Side-chain changes in a nanobody against an actinomycete regulator

The nanobody covered a mixed surface on its target, a putative transcriptional regulator from Actinomycetes: a short strand bearing an arginine, neighbouring loops with hydrophobic side chains, and an acidic stretch of helix. Nothing here was measured; every structure and outcome is a computed prediction.

Target sequence: MISAESTVTSAAERRKGHKPHPPARRSWLNFRWTHGERVDVAKLGELERAVMEVLWARAEPATVRAVHEELSDRDLAYTTVMTVLTRLAAKGVVRRKRSGRAWLYAPAATREEYVAELMLEALEMTGDRDSALVRFAQSVTNDEADALRKALERGESP

Starting nanobody: EVQLVESGGRLVRTGGSLRLSCAASGDTRRINAVGWFRQAPGKEREVVAEILVDSGLTWHADFVKGRFTISRDNAKNTVYLQMNSLKPEDTAVYYCAAKWSPLANAPYEHWGQGTQVTVSS

Predicted complex (target, then binder):
């Protein structure tokens, strides 16, 4: 479950809720992102994405059985769906809670919030953020540019 | 710089109710999730609840079992913790915290000073 970036900053320290404060060392551009302040956003595999699309389409949390039934066209074992949901929870993309004898699963964030985090992670991977942002802005549609402008204006309002 | 200020902690009787407030100020554009944590004397700090700023999605720890509810006032940059059916074991310092990432396993980067809640018999 823990990826390579979990070398010393373990999940146990995240569970304690202490602020991230590891010292910086190398690779100046990567230090803020990998410096223990952020967990890498795990890219979803095909089956993980299929499960997330079921969860994102629902208004209420789901049991393993409910997700399994929604994916019946894939001919999956029940235990396979359970394993995928457990993996998604470890990646922080879903949350679970006990309800009676069953676990209920729900997205930790909306599809759009998850996608925004992936975009930010991709931006952090470049050594030249300004150029990447310029290229991105040049590629958006007029409607996307309008949406972005409005969102940036709201962030400036008191 | 983000600043978080908790308020509302006080002494209440078992079975009582209390609402905590967390006011955020400064450059709050980078805050996408706010959480409540608590720490009783001699215990480790533990997460109580979390709310996503944009979507309003919430999560609550199992040990509160529907007794506590996190919520947000969009207009005031303020997050609340409504605490009902309080028990002596809820006695703790309660902290507000904020993070950039909306993901459940992401660490919290900004912390308030805490507000004391004491539940008497």
């Amino acid at each position: 479950m823990i990826s390579a970036e979990s070398t010393v900053t373990s999940a146990a320290e995240r569970r304690k809720g202490h602020k991230p404060h590891p010292p910086a060392r190398r690779s100046w551009l990567n230090f803020r992102w990998t410096h223990g302040e952020r967990v890498d956003v795990a890219k979803l595999g095909e089956l993980e994405r299929a499960v997330m699309e079921v969860l994102w389409a629902r208004a209420e949390p789901a049991t393993v059985r409910a997700v399994h039934e929604e994916l019946s066209d894939r001919d999956l074992a029940y235990t396979t769906v359970m394993t995928v949901l457990t993996r998604l929870a470890a990646k922080g993309v879903v949350r679970r809670k006990r309800s009676g004898r069953a676990w209920l699963y729900a997205p930790a964030a909306t599809r759009e919030e998850y996608v925004a985090e992936l975009m930010l992670e991709a931006l952090e991977m470049t050594g030249d953020r300004d150029s990447a942002l310029v290229r991105f802005a040049q590629s958006v549609t007029n409607d996307e540019a309008d949406a972005l402008r409005k969102a940036l204006e709201r962030g400036e309002s008191p | 710089e983000v600043q978080l200020v908790e308020s509302g902690g006080r002494l209440v009787r078992t079975g009582g109710s209390l609402r905590l407030s967390c006011a955020a100020s400064g450059d709050t554009r980078r805050i996408n999730a706010v959480g409540w944590f608590r720490q009783a004397p001699g215990k480790e700090r533990e997460v109580v609840a979390e709310i996503l700023v944009d979507s309003g999605l919430t999560w609550h720890a199992d040990f509160v079992k529907g007794r506590f509810t996190i919520s947000r006032d969009n207009a005031k940059n303020t997050v609340y913790l409504q605490m009902n059916s309080l028990k002596p074991e809820d006695t703790a310092v309660y902290y507000c915290a904020a993070k950039w990432s909306p993901l459940a396993n992401a660490p919290y980067e900004h912390w308030g000073q805490g507000t004391q809640v004491t539940v008497s018999s």

Residues are numbered sequentially along each chain, not by an antibody scheme. Each variant made one change to the working design, meaning the best so far, and was compared with it.

1. Asn32Arg changed a CDR1 residue that had no lasting contact with the target. Predicted affinity rose, and this became the working design. The arginine only grazed target Leu120, and the binder shifted. So light a contact does not explain the gain by itself.

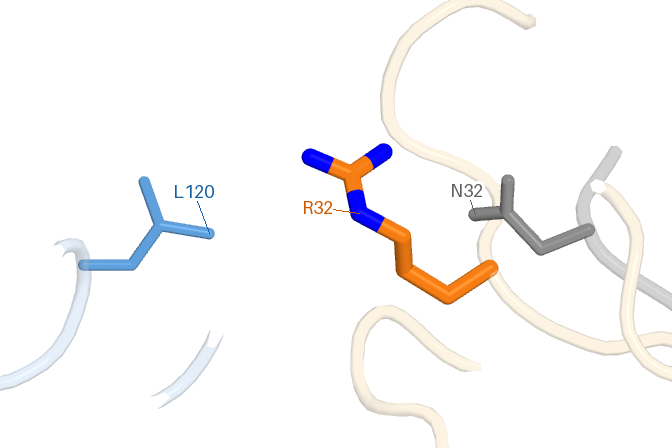
Asn32Arg beside target Leu120, with the old side chain gray, the new one orange and target residues blue. In every panel, a dashed line is a polar contact in that particular model; the text follows the consensus of the predictions, so the two can differ.

2. Pro107Ser replaced a CDR3 proline that rested against target Val39. Predicted affinity was about the same, so proline stayed. The serine lay against target Trp33 in a shifted pose, and binder Lys65 came near the like-charged target Lys97. One loop contact may simply have stood in for another.

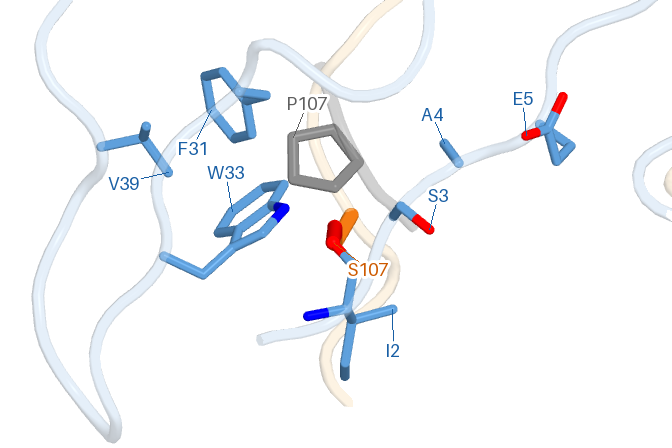
Pro107Ser with target Phe31, Trp33 and Val39.

3. Thr58Ala shortened a CDR2 residue with no consistent target partner. The variant was predicted to bind more tightly and was carried forward. Alanine only brushed target Ile2, but the binder moved, bringing its Leu52 against target Glu113 and its Trp59 against target Leu29. The benefit probably came through these neighbours.

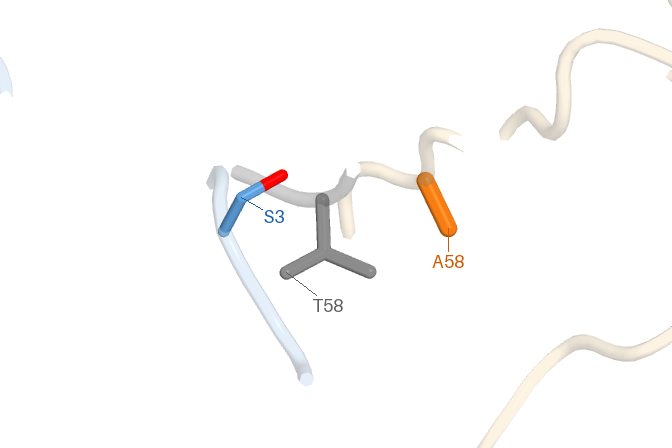
Thr58Ala with target Ser3.

4. Pro102Val altered a CDR3 residue lying against target Ala109 and Glu117. This change was expected to help, and it joined Asn32Arg/Thr58Ala in the working design. Valine kept the Ala109 contact and made a backbone hydrogen bond to Glu117. Unlike proline, it has a backbone NH to donate, which plausibly outweighed the loss of a hydrogen bond from binder Arg29 to the backbone of target Leu152.

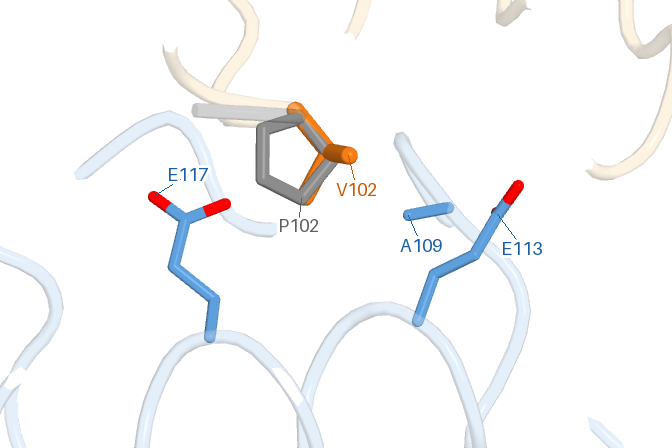
Pro102Val with target Ala109, Glu113 and Glu117.

5. Ser55Ile replaced a CDR2 serine that hydrogen-bonded to target Glu113 through both backbone and side chain. Predicted affinity fell sharply, and the change was dropped. Isoleucine made only glancing contact with target Thr110 and Glu113, and the binder adopted a different pose. A bulky side chain without a hydroxyl probably could not hold the loop against that carboxylate.

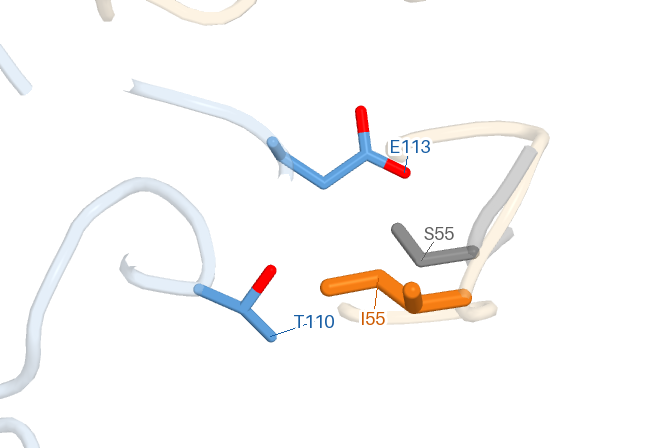
Ser55Ile with target Thr110 and Glu113.

6. Leu57Ile moved the branch point of a CDR2 side chain that sat against target Ala109. Predicted affinity hardly moved, and leucine was retained. Isoleucine skimmed target Ala109 and Thr110, while a shift in pose cost binder Arg29 its close fit against target Gly155. The site appeared to accept either aliphatic shape.

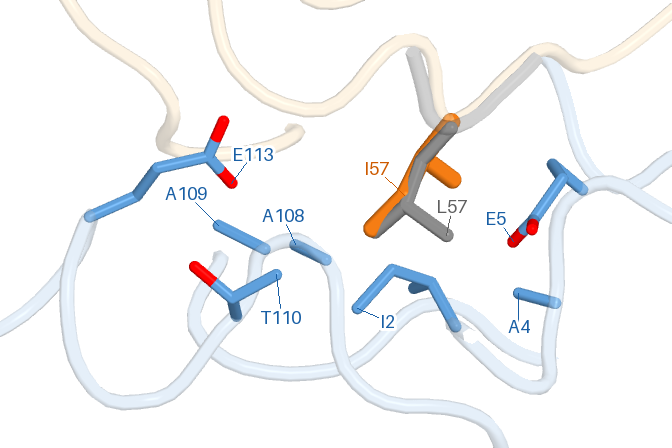
Leu57Ile with target Ala108, Ala109, Thr110 and Glu113.

7. Ala104His changed a CDR3 alanine that nestled against target Gly92 and Arg95 and shared a backbone-to-backbone hydrogen bond with Gly92. The variant was expected to be a much weaker binder and was set aside. Histidine kept those contacts and added hydrogen bonds to the backbone of target Ala89 and Val94. However, the binder shifted: its Phe37, Arg45 and Arg29 lost their fit against target Phe31, Trp33 and Gly155, respectively, and its Arg30 approached target Arg129. Accommodating the rigid ring apparently cost more elsewhere than it gained locally.

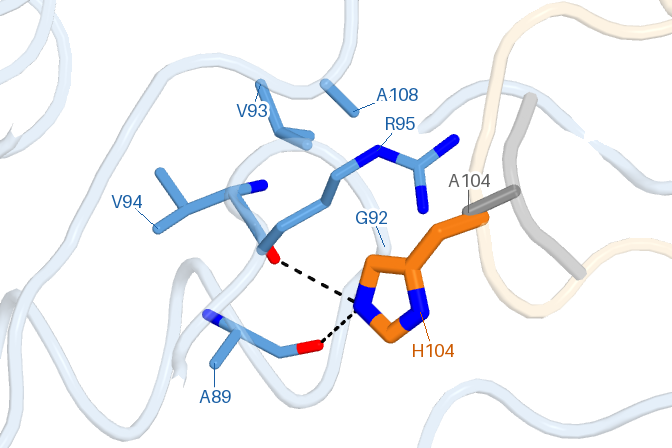
Ala104His with target Ala89, Gly92, Val94 and Arg95.

8. Trp59Asp replaced a CDR2 tryptophan that lay among target Trp28, Leu29, Arg95 and Ala108. Predicted affinity was lower, so tryptophan stayed. Aspartate formed a salt bridge with Arg95, and in the shifted pose binder Val102 met target Glu113. Meanwhile, binder Arg29, Arg45 and Val47 no longer rested on target Gly155, Trp33 and Phe31. The charge pair seemingly could not replace the ring's broad nonpolar surface.

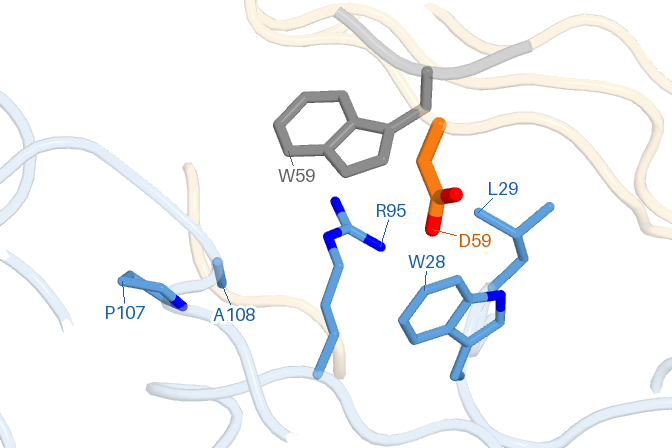
Trp59Asp with target Trp28, Leu29, Arg95 and Ala108.

9. Asp54Asn neutralized a CDR2 residue close to the like-charged target Glu113. Predicted affinity was essentially unchanged, and the change was not kept. Asparagine touched Glu113 only lightly. Any repulsion from the aspartate may have been too mild to matter.

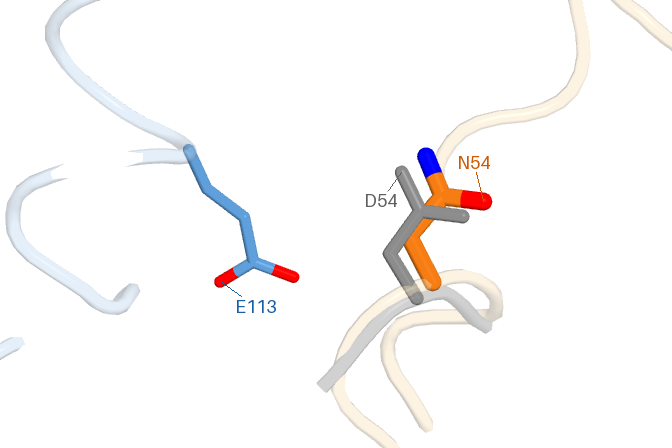
Asp54Asn with target Glu113.

10. Asn105Phe replaced a CDR3 asparagine that contacted target Val39 and Gly92 and hydrogen-bonded to the backbone of target Ala90. The variant was predicted to bind more weakly and was dropped. Phenylalanine merely grazed target Ala89, and the binder moved, placing its Arg30 near target Arg129. The ring probably fitted poorly, and it could not supply the hydrogen bond.

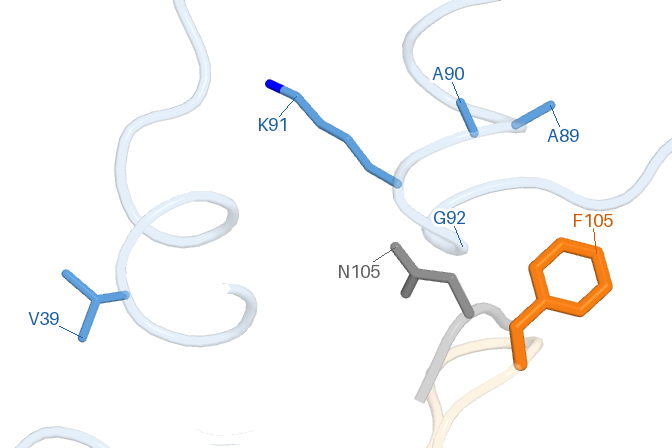
Asn105Phe with target Val39, Ala89, Ala90 and Gly92.

11. Ala104Glu put an acid in place of the CDR3 alanine beside target Gly92 and Arg95. Predicted affinity stayed level, and alanine remained. Glutamate preserved both contacts and the backbone hydrogen bond, but formed no salt bridge with Arg95. Its flexibility may have let it fit without moving the binder as histidine had, which suggests that size alone was not the limit here.

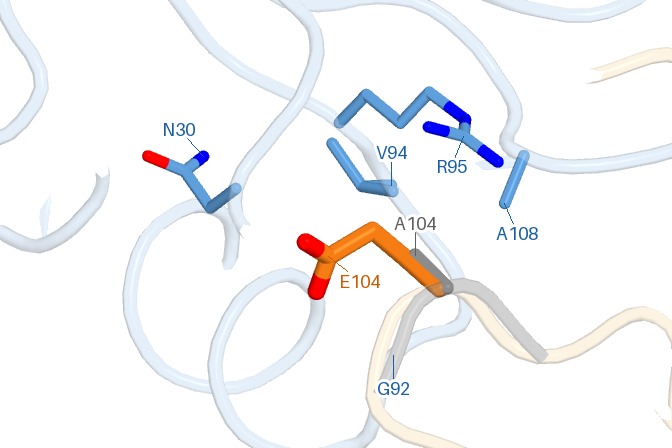
Ala104Glu with target Gly92, Val94 and Arg95.

12. Glu50Arg reversed the charge of a CDR2 residue that formed a salt bridge with target Arg95. This was expected to hurt badly, so glutamate was kept. Positive charges now faced each other, and the shifted binder lost the fit of its Arg29, Phe37 and Arg45 against target Gly155, Phe31 and Trp33. Turning attraction into repulsion was the likely cause.

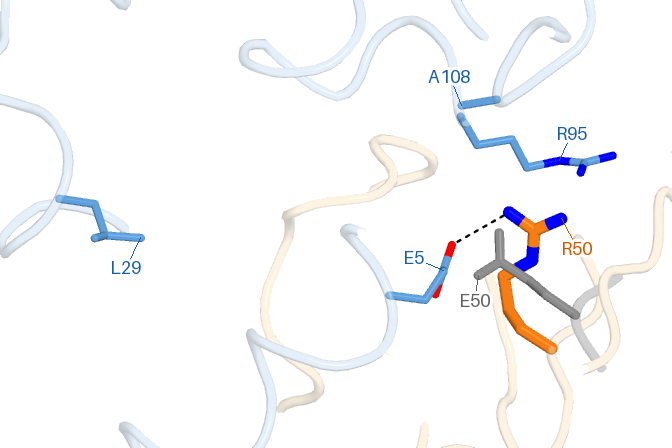
Glu50Arg with target Leu29, Arg95 and Ala108.

13. Leu57Arg put a long, charged side chain where the CDR2 leucine met target Ala109. Predicted affinity fell, and the working design stood. Arginine still contacted Ala109 and added a hydrogen bond to the backbone of target Pro107. But the pose shifted, and framework residues Phe37, Arg45 and Val47 lost contact with target Phe31, Trp33 and Leu29. Isoleucine had spared those contacts, which may explain the difference.

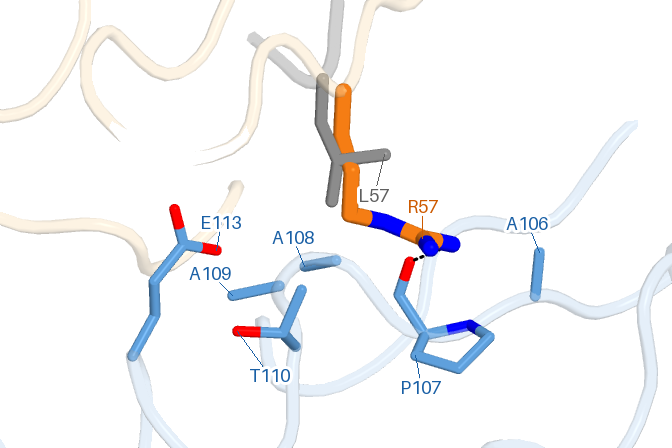
Leu57Arg with target Pro107, Ala108 and Ala109.

14. Arg29Ser shortened a CDR1 arginine that lay against target Gly155 and hydrogen-bonded to its backbone. The variant was predicted to bind about as tightly and was not adopted. Serine found no lasting partner, and binder Trp111 lost contact with target Phe31. The arginine's interactions apparently contributed little.

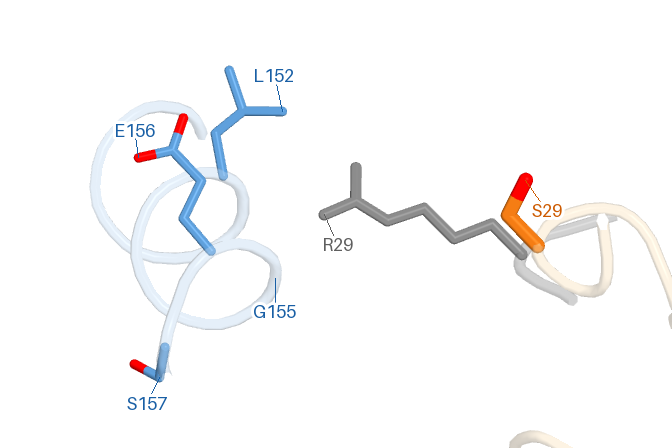
Arg29Ser with target Leu152, Gly155 and Glu156.

15. Asn105Thr placed a branched residue at the CDR3 position that touched target Val39 and Gly92 and bonded to the Ala90 backbone. The variant was expected to be a weaker binder, so asparagine stayed. Threonine kept the Gly92 contact but bonded to the backbone of target Lys91 instead. As the pose shifted, binder Val102 reached target Glu113, while binder Phe37, Arg45 and Val47 came away from target Phe31, Trp33 and Leu29. Together with the phenylalanine result, this suggested that asparagine's particular reach and shape mattered.

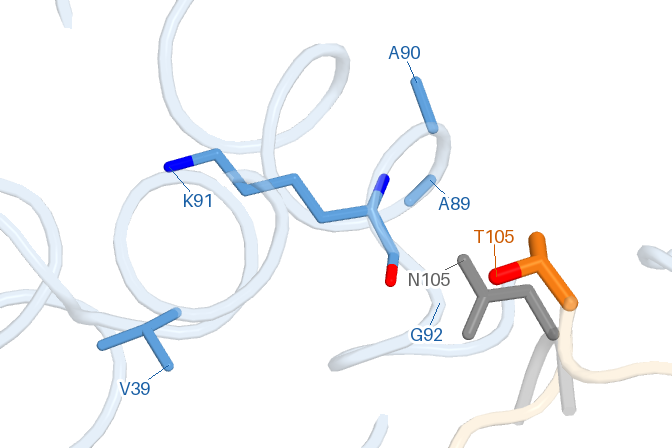
Asn105Thr with target Val39, Ala90, Lys91 and Gly92.

The best design overall was Asn32Arg/Thr58Ala/Pro102Val. Its predicted affinity was far higher than that of the start, and its interface was modelled with confidence.

Final nanobody: EVQLVESGGRLVRTGGSLRLSCAASGDTRRIRAVGWFRQAPGKEREVVAEILVDSGLAWHADFVKGRFTISRDNAKNTVYLQMNSLKPEDTAVYYCAAKWSVLANAPYEHWGQGTQVTVSS

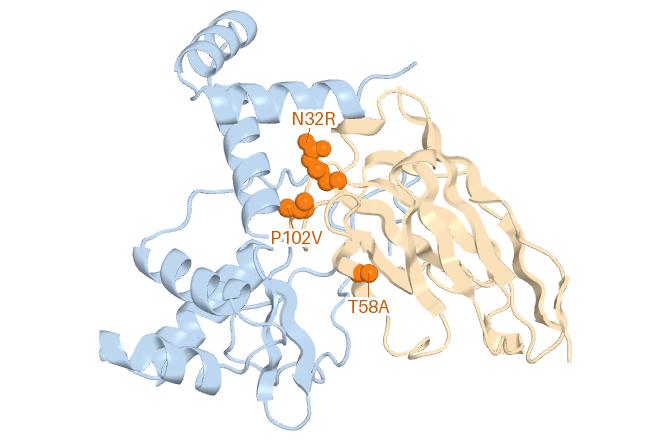
The whole final complex, with the target pale blue, the binder pale orange and the side chains that differ from the start as orange spheres.

For this target, the predictions favor a binder that complements the charged residues of the strand and helix. That means an acid at binder position 50 for target Arg95, a small hydrogen-bond donor at 55 for target Glu113, and a free backbone NH at 102 for target Glu117. They also favor a large aromatic at 59, leucine or isoleucine at 57, and asparagine at 105. Alanine or glutamate suits 104, while arginine at 32 and alanine at 58 are preferred despite little direct contact. The changes tried at 29, 54 and 107 made little difference.

The predictions argue against a positive charge at binder position 50 or 57, a bulky hydrophobe at 55, a small acid at 59, histidine at 104, and phenylalanine or threonine at 105. More broadly, they favor keeping framework residues Phe37, Arg45 and Val47 seated on the target loop that carries Leu29, Phe31 and Trp33, since a new hydrogen bond or salt bridge did not compensate when that fit was disturbed.